Mutating a nanobody against a DUF1652 domain-containing protein

The target was a DUF1652 domain-containing protein from Pseudomonadaceae: MKSLRLPEAFNAIRAYFSPLHFYAAMDSPSTITVTIRDEAGVSCTLDGIPCATSLSHAELFQLIRTVEVHLEAANPGLMDQLARPRMQFDGKKLS

The starting nanobody, numbered sequentially along the chain rather than by an antibody scheme, was: EVQLVESGGGLVQAGGSLRLSCVASGITIEDQLMAWYRQPPGNERDWVATIVGDLVLYADSVKGRFTVSRDNAKNTLYLQMNSLEPEDTATYYCWDYHYDIWGQGTLVTVSS

Here is the predicted structure of the unmutated complex.
């Protein structure tokens, strides 16, 4: 059941990536462009991230995971600034 | 070792209240994305609520009746359940996003 509208989902994602700044907008009917930026102005922009205009809770967590994976690949230094430990993938650990 | 342990379940009459606890060990929950789920007898596990920072999201079926909070000093996540209905009967689980771990669950039975 899709239970979240996109603005609500973005609020949760913004809270998750705090203290980094999170910005997102639809770049197609089914994808978003995401920008993550720190206080120093270091930023990373990720295009074409799959995202519907309403989401289930499972889809919200999948979206967060997708952004994390792309950000870790593109700029791991930004991921180091999260208040929480780095994402541990099932059966594997990231140092 | 990272572990979540739920407690506080039991038998309650419709209209009653219960508070569930999820005590974490091996991690500090203060900044974690965490959720409550429930599994009604013979059914799939359903999402109940998610907490991230100061934001809590609720499933429509529990909004206004259930409240999530956390006590960082006790490393415990709470689910306050008010105005309970027989349809709330389920085993309730807490879940941590980062470690992808579940507690063992605590059974809530709401009698009519």
């Amino acid at each position: 059941m899709k239970s979240l509208r996109l603005p609500e989902a973005f609020n949760a994602i913004r809270a998750y990536f705090s203290p980094l700044h999170f910005y997102a907008a639809m770049d197609s009917p089914s994808t978003i462009t995401v920008t993550i930026r720190d206080e120093a102005g270091v930023s990373c922009t990720l295009d074409g991230i799959p995202c519907a205009t309403s989401l289930s809770h499972a889809e919200l967590f999948q979206l967060i995971r997708t952004v994390e994976v792309h950000l870790e690949a593109a700029n791991p230094g930004l991921m180091d600034q999260l208040a929480r430990p780095r994402m541990q993938f099932d059966g594997k650990k990231l140092s | 070792e990272v572990q979540l342990v739920e407690s506080g379940g039991g038998l309650v009459q419709a209209g009653g209240s219960l508070r569930l606890s999820c005590v974490a060990s091996g991690i500090t929950i203060e900044d974690q994305l965490m959720a409550w789920y429930r599994q009604p007898p013979g059914n799939e596990r359903d999402w109940v609520a998610t907490i991230v920072g100061d934001l809590v999201l609720y499933a429509d079926s529990v909004k206004g009746r259930f409240t999530v909070s956390r006590d960082n000093a006790k490393n415990t996540l709470y689910l306050q359940m008010n105005s309970l209905e027989p349809e709330d009967t389920a085993t309730y689980y807490c879940w941590d996003y980062h470690y992808d771990i579940w507690g063992q669950g605590t059974l809530v039975t709401v009698s009519s």

All structures and outcomes here were computed, and none was measured in an experiment.

The first trial made D31S in the binder's CDR1, and it ranked better than the starting design. Residue 31 formed a hydrogen bond with the target's R84 both before and after, using its backbone, so the side chain could change without breaking it. The contacts did not explain the gain, which came despite removing a negative charge near an arginine. The serine variant became the template.

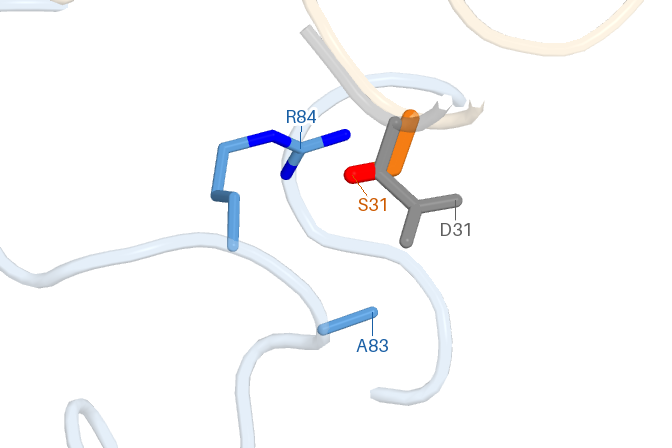
D31S beside the target's A83 and R84, with the old side chain in gray, the new one in orange and target residues in blue. In every panel, a dashed line is a polar contact in that particular model; only those that persist from model to model count as bonds in the text.

Y99F, in CDR3, left predicted affinity about where it was. The tyrosine had only grazed the target's P85, and the phenylalanine made an equally marginal contact with the target's M87. The hydroxyl apparently had little to do at this edge of the interface. The template kept Y99.

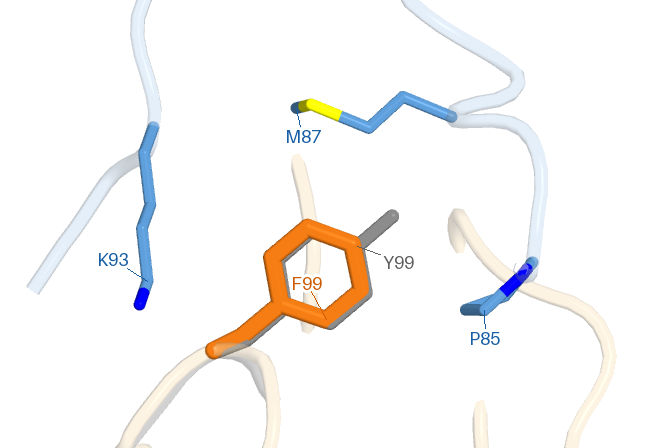
Y99F with the target's P85, M87 and K93, the old binder laid onto the new pose.

W95Y, also in CDR3, was predicted to be very damaging. The tryptophan had rested against F61 on one of the target's helices. With tyrosine, the nanobody adopted a different pose, in which residue 95 lay against the target's R84 instead. Aromatic character alone was evidently not enough, and the larger indole may have been needed to seat the binder against F61. The mutation was dropped.

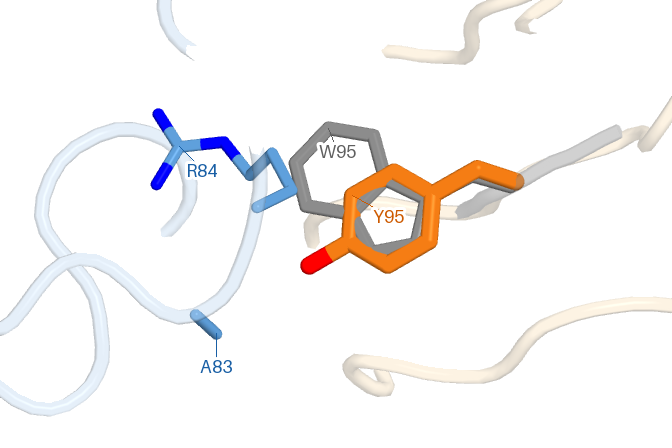
W95Y with the target's A83 and R84, the old binder laid onto the new pose.

The next trial combined S31K/H98N and was predicted to strengthen binding. In CDR1, lysine retained the backbone hydrogen bond to the target's R84. In CDR3, H98 had been lying against the target's P85 and M87, whereas asparagine touched R84 and P85 and formed hydrogen bonds to Y16 and the P85 backbone. The binder's Y97 also gained contact with the target's E68.

A compact amide plausibly suited this spot, with polar partners on both a helix and a loop. However, histidine had made the same two hydrogen bonds in the starting model, and neither mutation was tried alone, so the credit could not be assigned. Both went into the template.

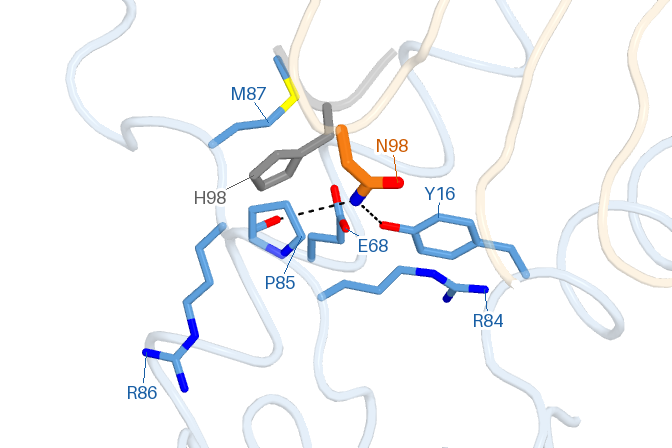
H98N among the target's Y16, E68, R84, P85, R86 and M87.

With V52I in CDR2, the design ranked about the same. Both side chains covered the target's helical A12, A15 and Y16, while the binder's nearby L55 traded contact with the target's N11 for A15. There seemed to be room for an extra carbon, but it reached no new partner. Valine stayed.

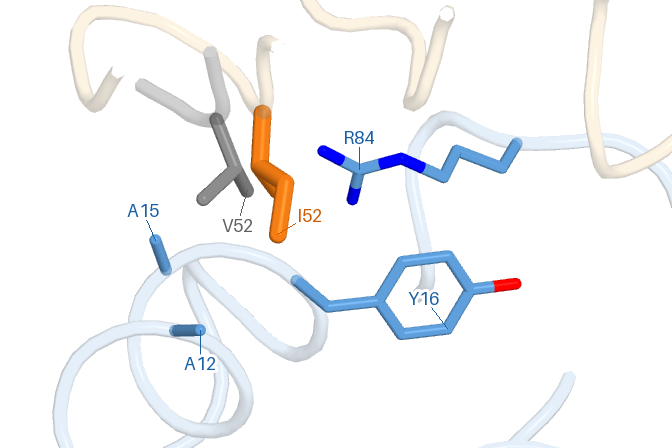
V52I with the target's A12, A15, Y16 and R84.

Y97F, in CDR3, was predicted to be harmless but brought no gain. The tyrosine had been nestled among the target's Y16, F61, I64, E68 and M87, with hydrogen bonds to E68 and the backbone of R65. Phenylalanine lost the E68 and M87 contacts but remained against Y16, F61 and I64, touched R65, and hydrogen-bonded to that arginine through its own backbone. This suggested that the ring on the hydrophobic patch mattered more than the hydroxyl. The template was unchanged.

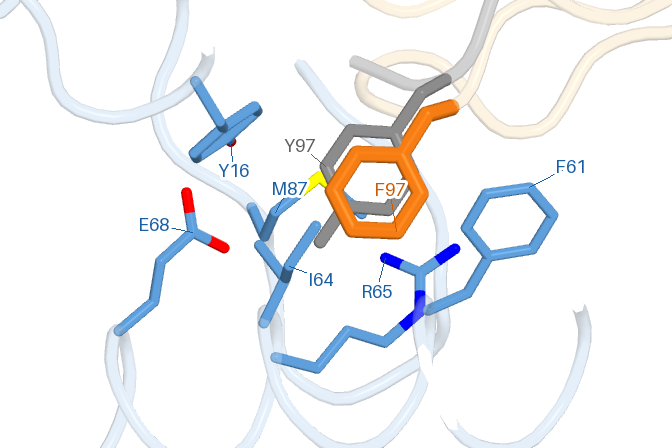
Y97F with the target's Y16, F61, I64, R65, E68 and M87.

For L55D/D100Y, predicted affinity was far lower. L55 in CDR2 had leaned on the target's N11 and A12, while D100 in CDR3 had no consistent partner. The double mutant could not be placed reliably on the target, so there were no new contacts to interpret. A carboxylate would be a poor match for an alanine surface, but the bulky tyrosine could equally have been responsible. Neither was kept.

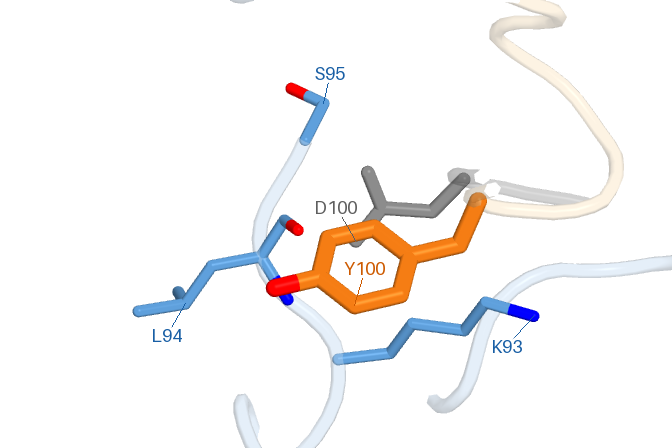
D100Y near the target's K93, L94 and S95, the variant laid onto the earlier design's pose.

L57I, in CDR2, made no appreciable difference to the ranking. Isoleucine met the target's L4, near its N-terminus, just as leucine had. That hydrophobic contact seemed indifferent to where the side chain branched, and the template retained leucine.

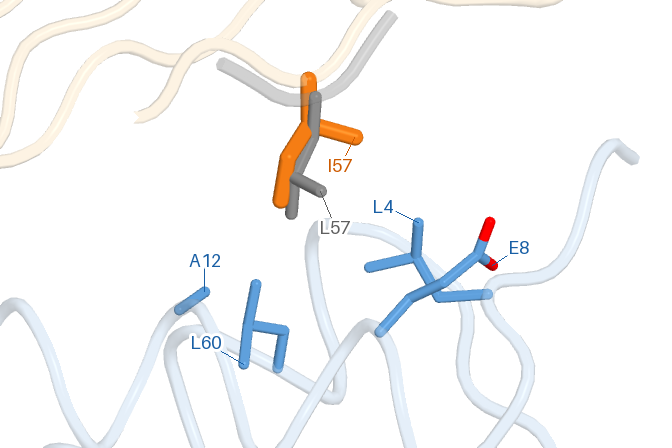
L57I with the target's L4, E8, A12 and L60.

D100I on its own was predicted to weaken binding greatly. Where the aspartate had made no regular contact, isoleucine only brushed the target's M87 and Q88. Elsewhere, the binder's framework residue Y37 lost both its hydrogen bond and its packing with the target's H57. A hydrophobic, β-branched residue may have disturbed CDR3 and the way the nanobody sat, although the contacts did not show how. The mutation was discarded, having shown that a position without a steady partner could still matter.

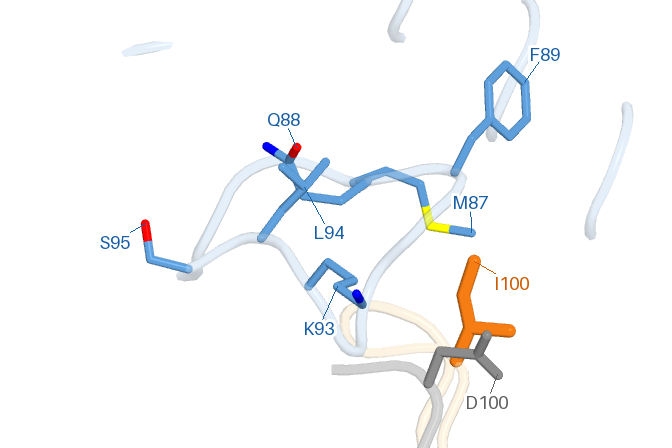
D100I with the target's M87, Q88, F89, K93, L94 and S95.

The pair T50A/Y97W ranked worse than the template. In CDR2, alanine still reached the target's F61, as threonine had. Tryptophan at 97 covered the target's Y16, F61, I64 and R65, but lacked the tyrosine's hydrogen bonds and its contacts with E68 and M87. The binder's V52 also came away from the target's A12.

Since phenylalanine had given up the E68 bond without penalty, that loss alone was an unlikely explanation. The larger ring or the smaller residue at 50 may have altered the fit, but the trial could not separate them. Both were left behind.

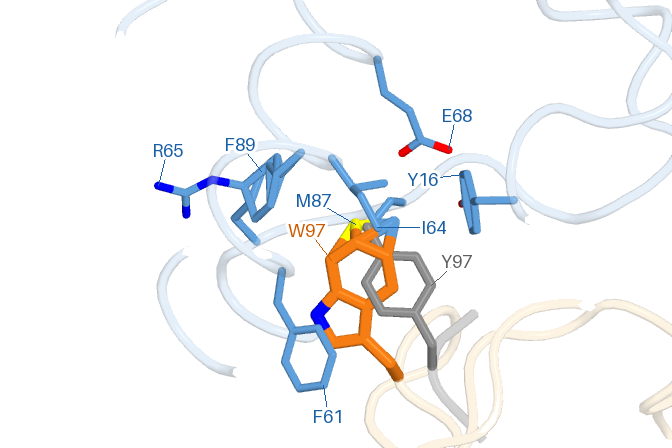
Y97W with the target's Y16, F61, I64, R65, E68, M87 and F89.

Y99R/D100E, at adjacent CDR3 positions, was predicted to be harmful. Y99 had lain against the target's P85, whereas arginine merely skimmed Q88 and F89. The glutamate, unlike the aspartate, formed a salt bridge with the target's R65. The pose shifted, with the binder's Q32 meeting the target's R84 and its Y97 gaining hydrogen bonds to R65, while N98 lost its bond to the target's Y16. The new polar contacts apparently did not compensate for the disrupted ones, though neither mutation could be singled out. The template stayed as it was.

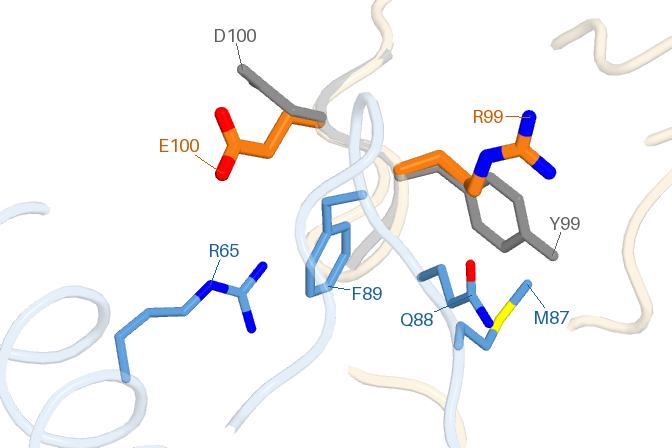
Y99R/D100E with the target's R65, M87, Q88 and F89, the old binder laid onto the new pose.

With L55V in CDR2, predicted affinity was higher. Valine preserved the leucine's contacts with the target's N11 and A12 and added A15, and the binder's L57 now reached A12 as well. Alanines leave a helix face fairly flat, and a shorter hydrophobic side chain probably let CDR2 settle closer against it. This variant became the template.

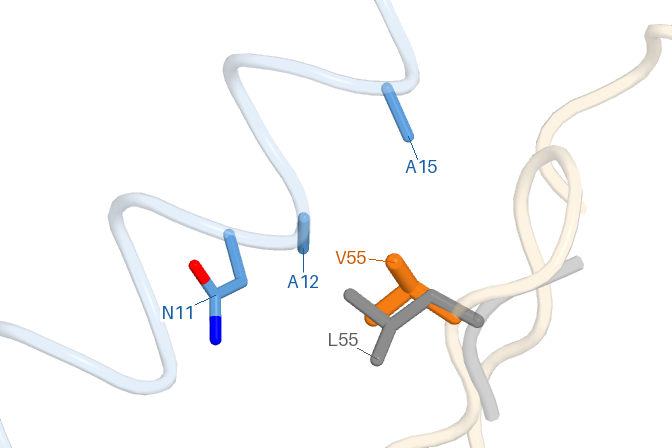
L55V against the target's N11, A12 and A15.

L57G/W95Q ranked far worse. In the template, the binder's L57 touched the target's L4, E8 and A12, and its W95 touched F61. After the mutations, no dependable binding arrangement emerged. Glycine removed one hydrophobic side chain outright, and glutamine replaced another with a flexible polar one. Given the W95Y result, losing the tryptophan may have been sufficient, so the cost of glycine remained unknown. The pair was rejected.

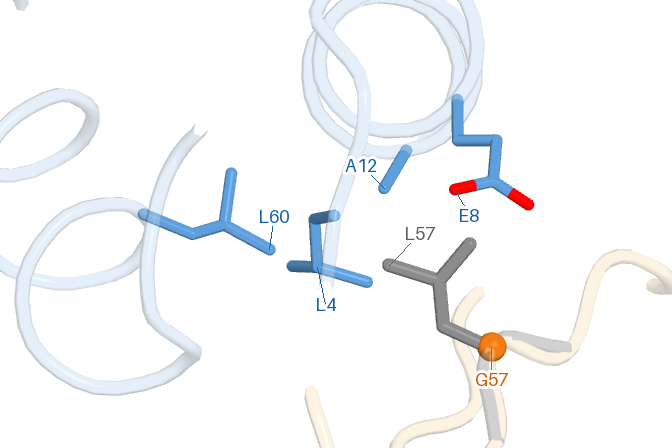
L57G with the target's L4, E8, A12 and L60, the variant laid onto the earlier design's pose.

In CDR1, L33F was predicted to weaken binding. Phenylalanine kept the leucine's contacts with the target's Y16 and F61 and extended to I64. At the same time, the binder's T50 lost touch with F61, and its Y97 lost the hydrogen bond to the target's R65 backbone. The ring probably crowded a patch that several binder residues already shared, gaining a contact at their expense. L33 was retained.

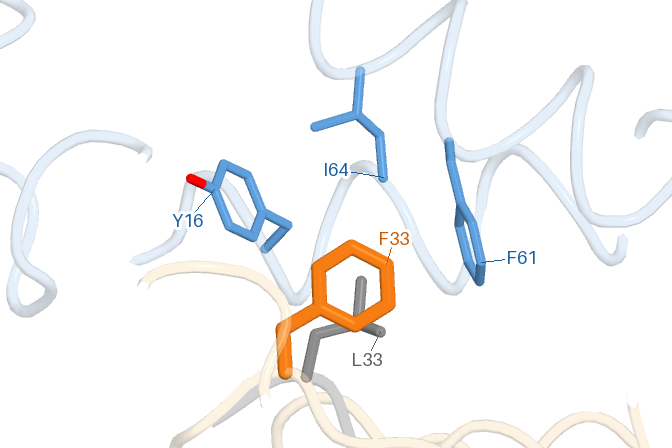
L33F with the target's Y16, F61 and I64.

D100Q was predicted to be tolerated, with no real change in ranking. The aspartate in this template had only fleeting contact with the target's K93 and S95, and glutamine lay against M87 instead. The negative charge therefore seemed dispensable. Set beside D100I, the result suggested that this CDR3 position preferred a polar side chain, or one without β-branching. The template kept D100.

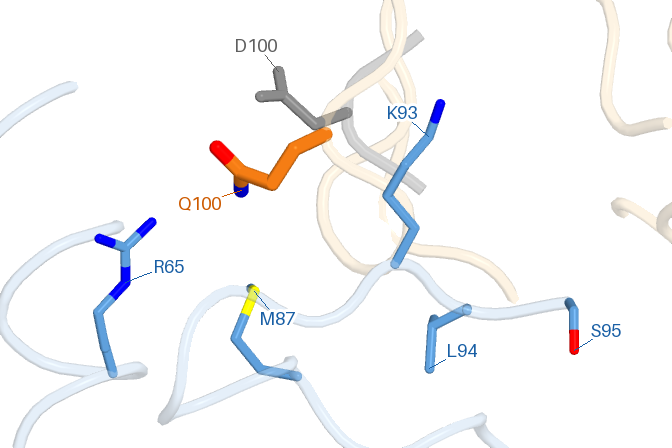
D100Q with the target's R65, M87, K93, L94 and S95.

Y97E gave a much lower predicted affinity. The tyrosine had fitted against the target's Y16, I64 and E68, with hydrogen bonds to E68 and the R65 backbone, but the glutamate variant had no trustworthy placement on the target. It likely suffered both from losing the ring and from bringing a negative charge to a hydrophobic patch beside the target's own E68. It was not adopted.

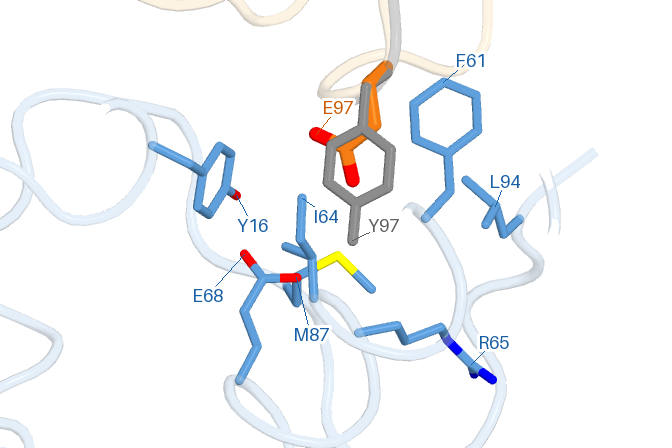
Y97E with the target's Y16, F61, I64, R65, E68, M87 and L94, the variant laid onto the earlier design's pose.

The best design overall was the template carrying D31K/L55V/H98N relative to the start. It ranked far better than the starting nanobody, and its interface was predicted with confidence. Its sequence was: EVQLVESGGGLVQAGGSLRLSCVASGITIEKQLMAWYRQPPGNERDWVATIVGDVVLYADSVKGRFTVSRDNAKNTLYLQMNSLEPEDTATYYCWDYNYDIWGQGTLVTVSS

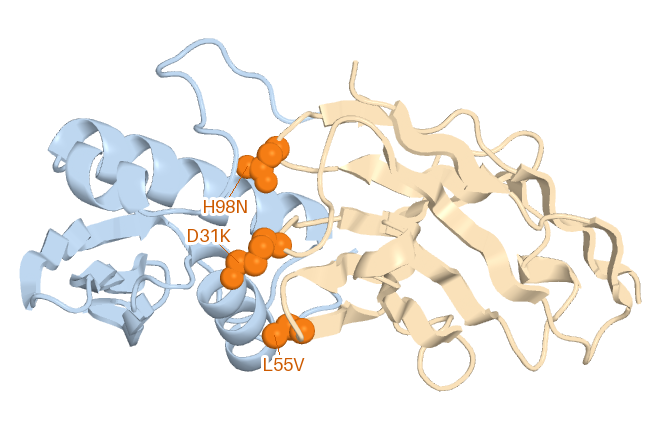
The whole final complex, with the target in pale blue, the binder in pale orange and the side chains that differ from the start as orange spheres.

For this target, the predictions favored a closely fitted hydrophobic cover over the helical patch of Y16, F61 and I64. On the binder, that meant tryptophan at 95, tyrosine or phenylalanine at 97, and leucine rather than phenylalanine at 33, with T50 also meeting the target's F61. Beside these, the framework's Y37 and W47 contacted the target's H57, though neither was mutated. Along the target's L4 and its N11, A12 and A15, the favored CDR2 side chains were aliphatic: valine or isoleucine at 52, valine at 55, and leucine or isoleucine at 57.

At the target's R84 and P85 loop, the preferred design had K31 bonding through its backbone and N98 linking the loop to the target's Y16, two residues supported only as a pair. Binder position 99 accepted tyrosine or phenylalanine, and position 100 accepted aspartate or glutamine. The predictions argued against replacing W95, putting an acid at 97, adding bulk at 33 or placing isoleucine at 100. They also gave no support to gaining a contact, even a salt bridge, at the price of unsettling those already in place.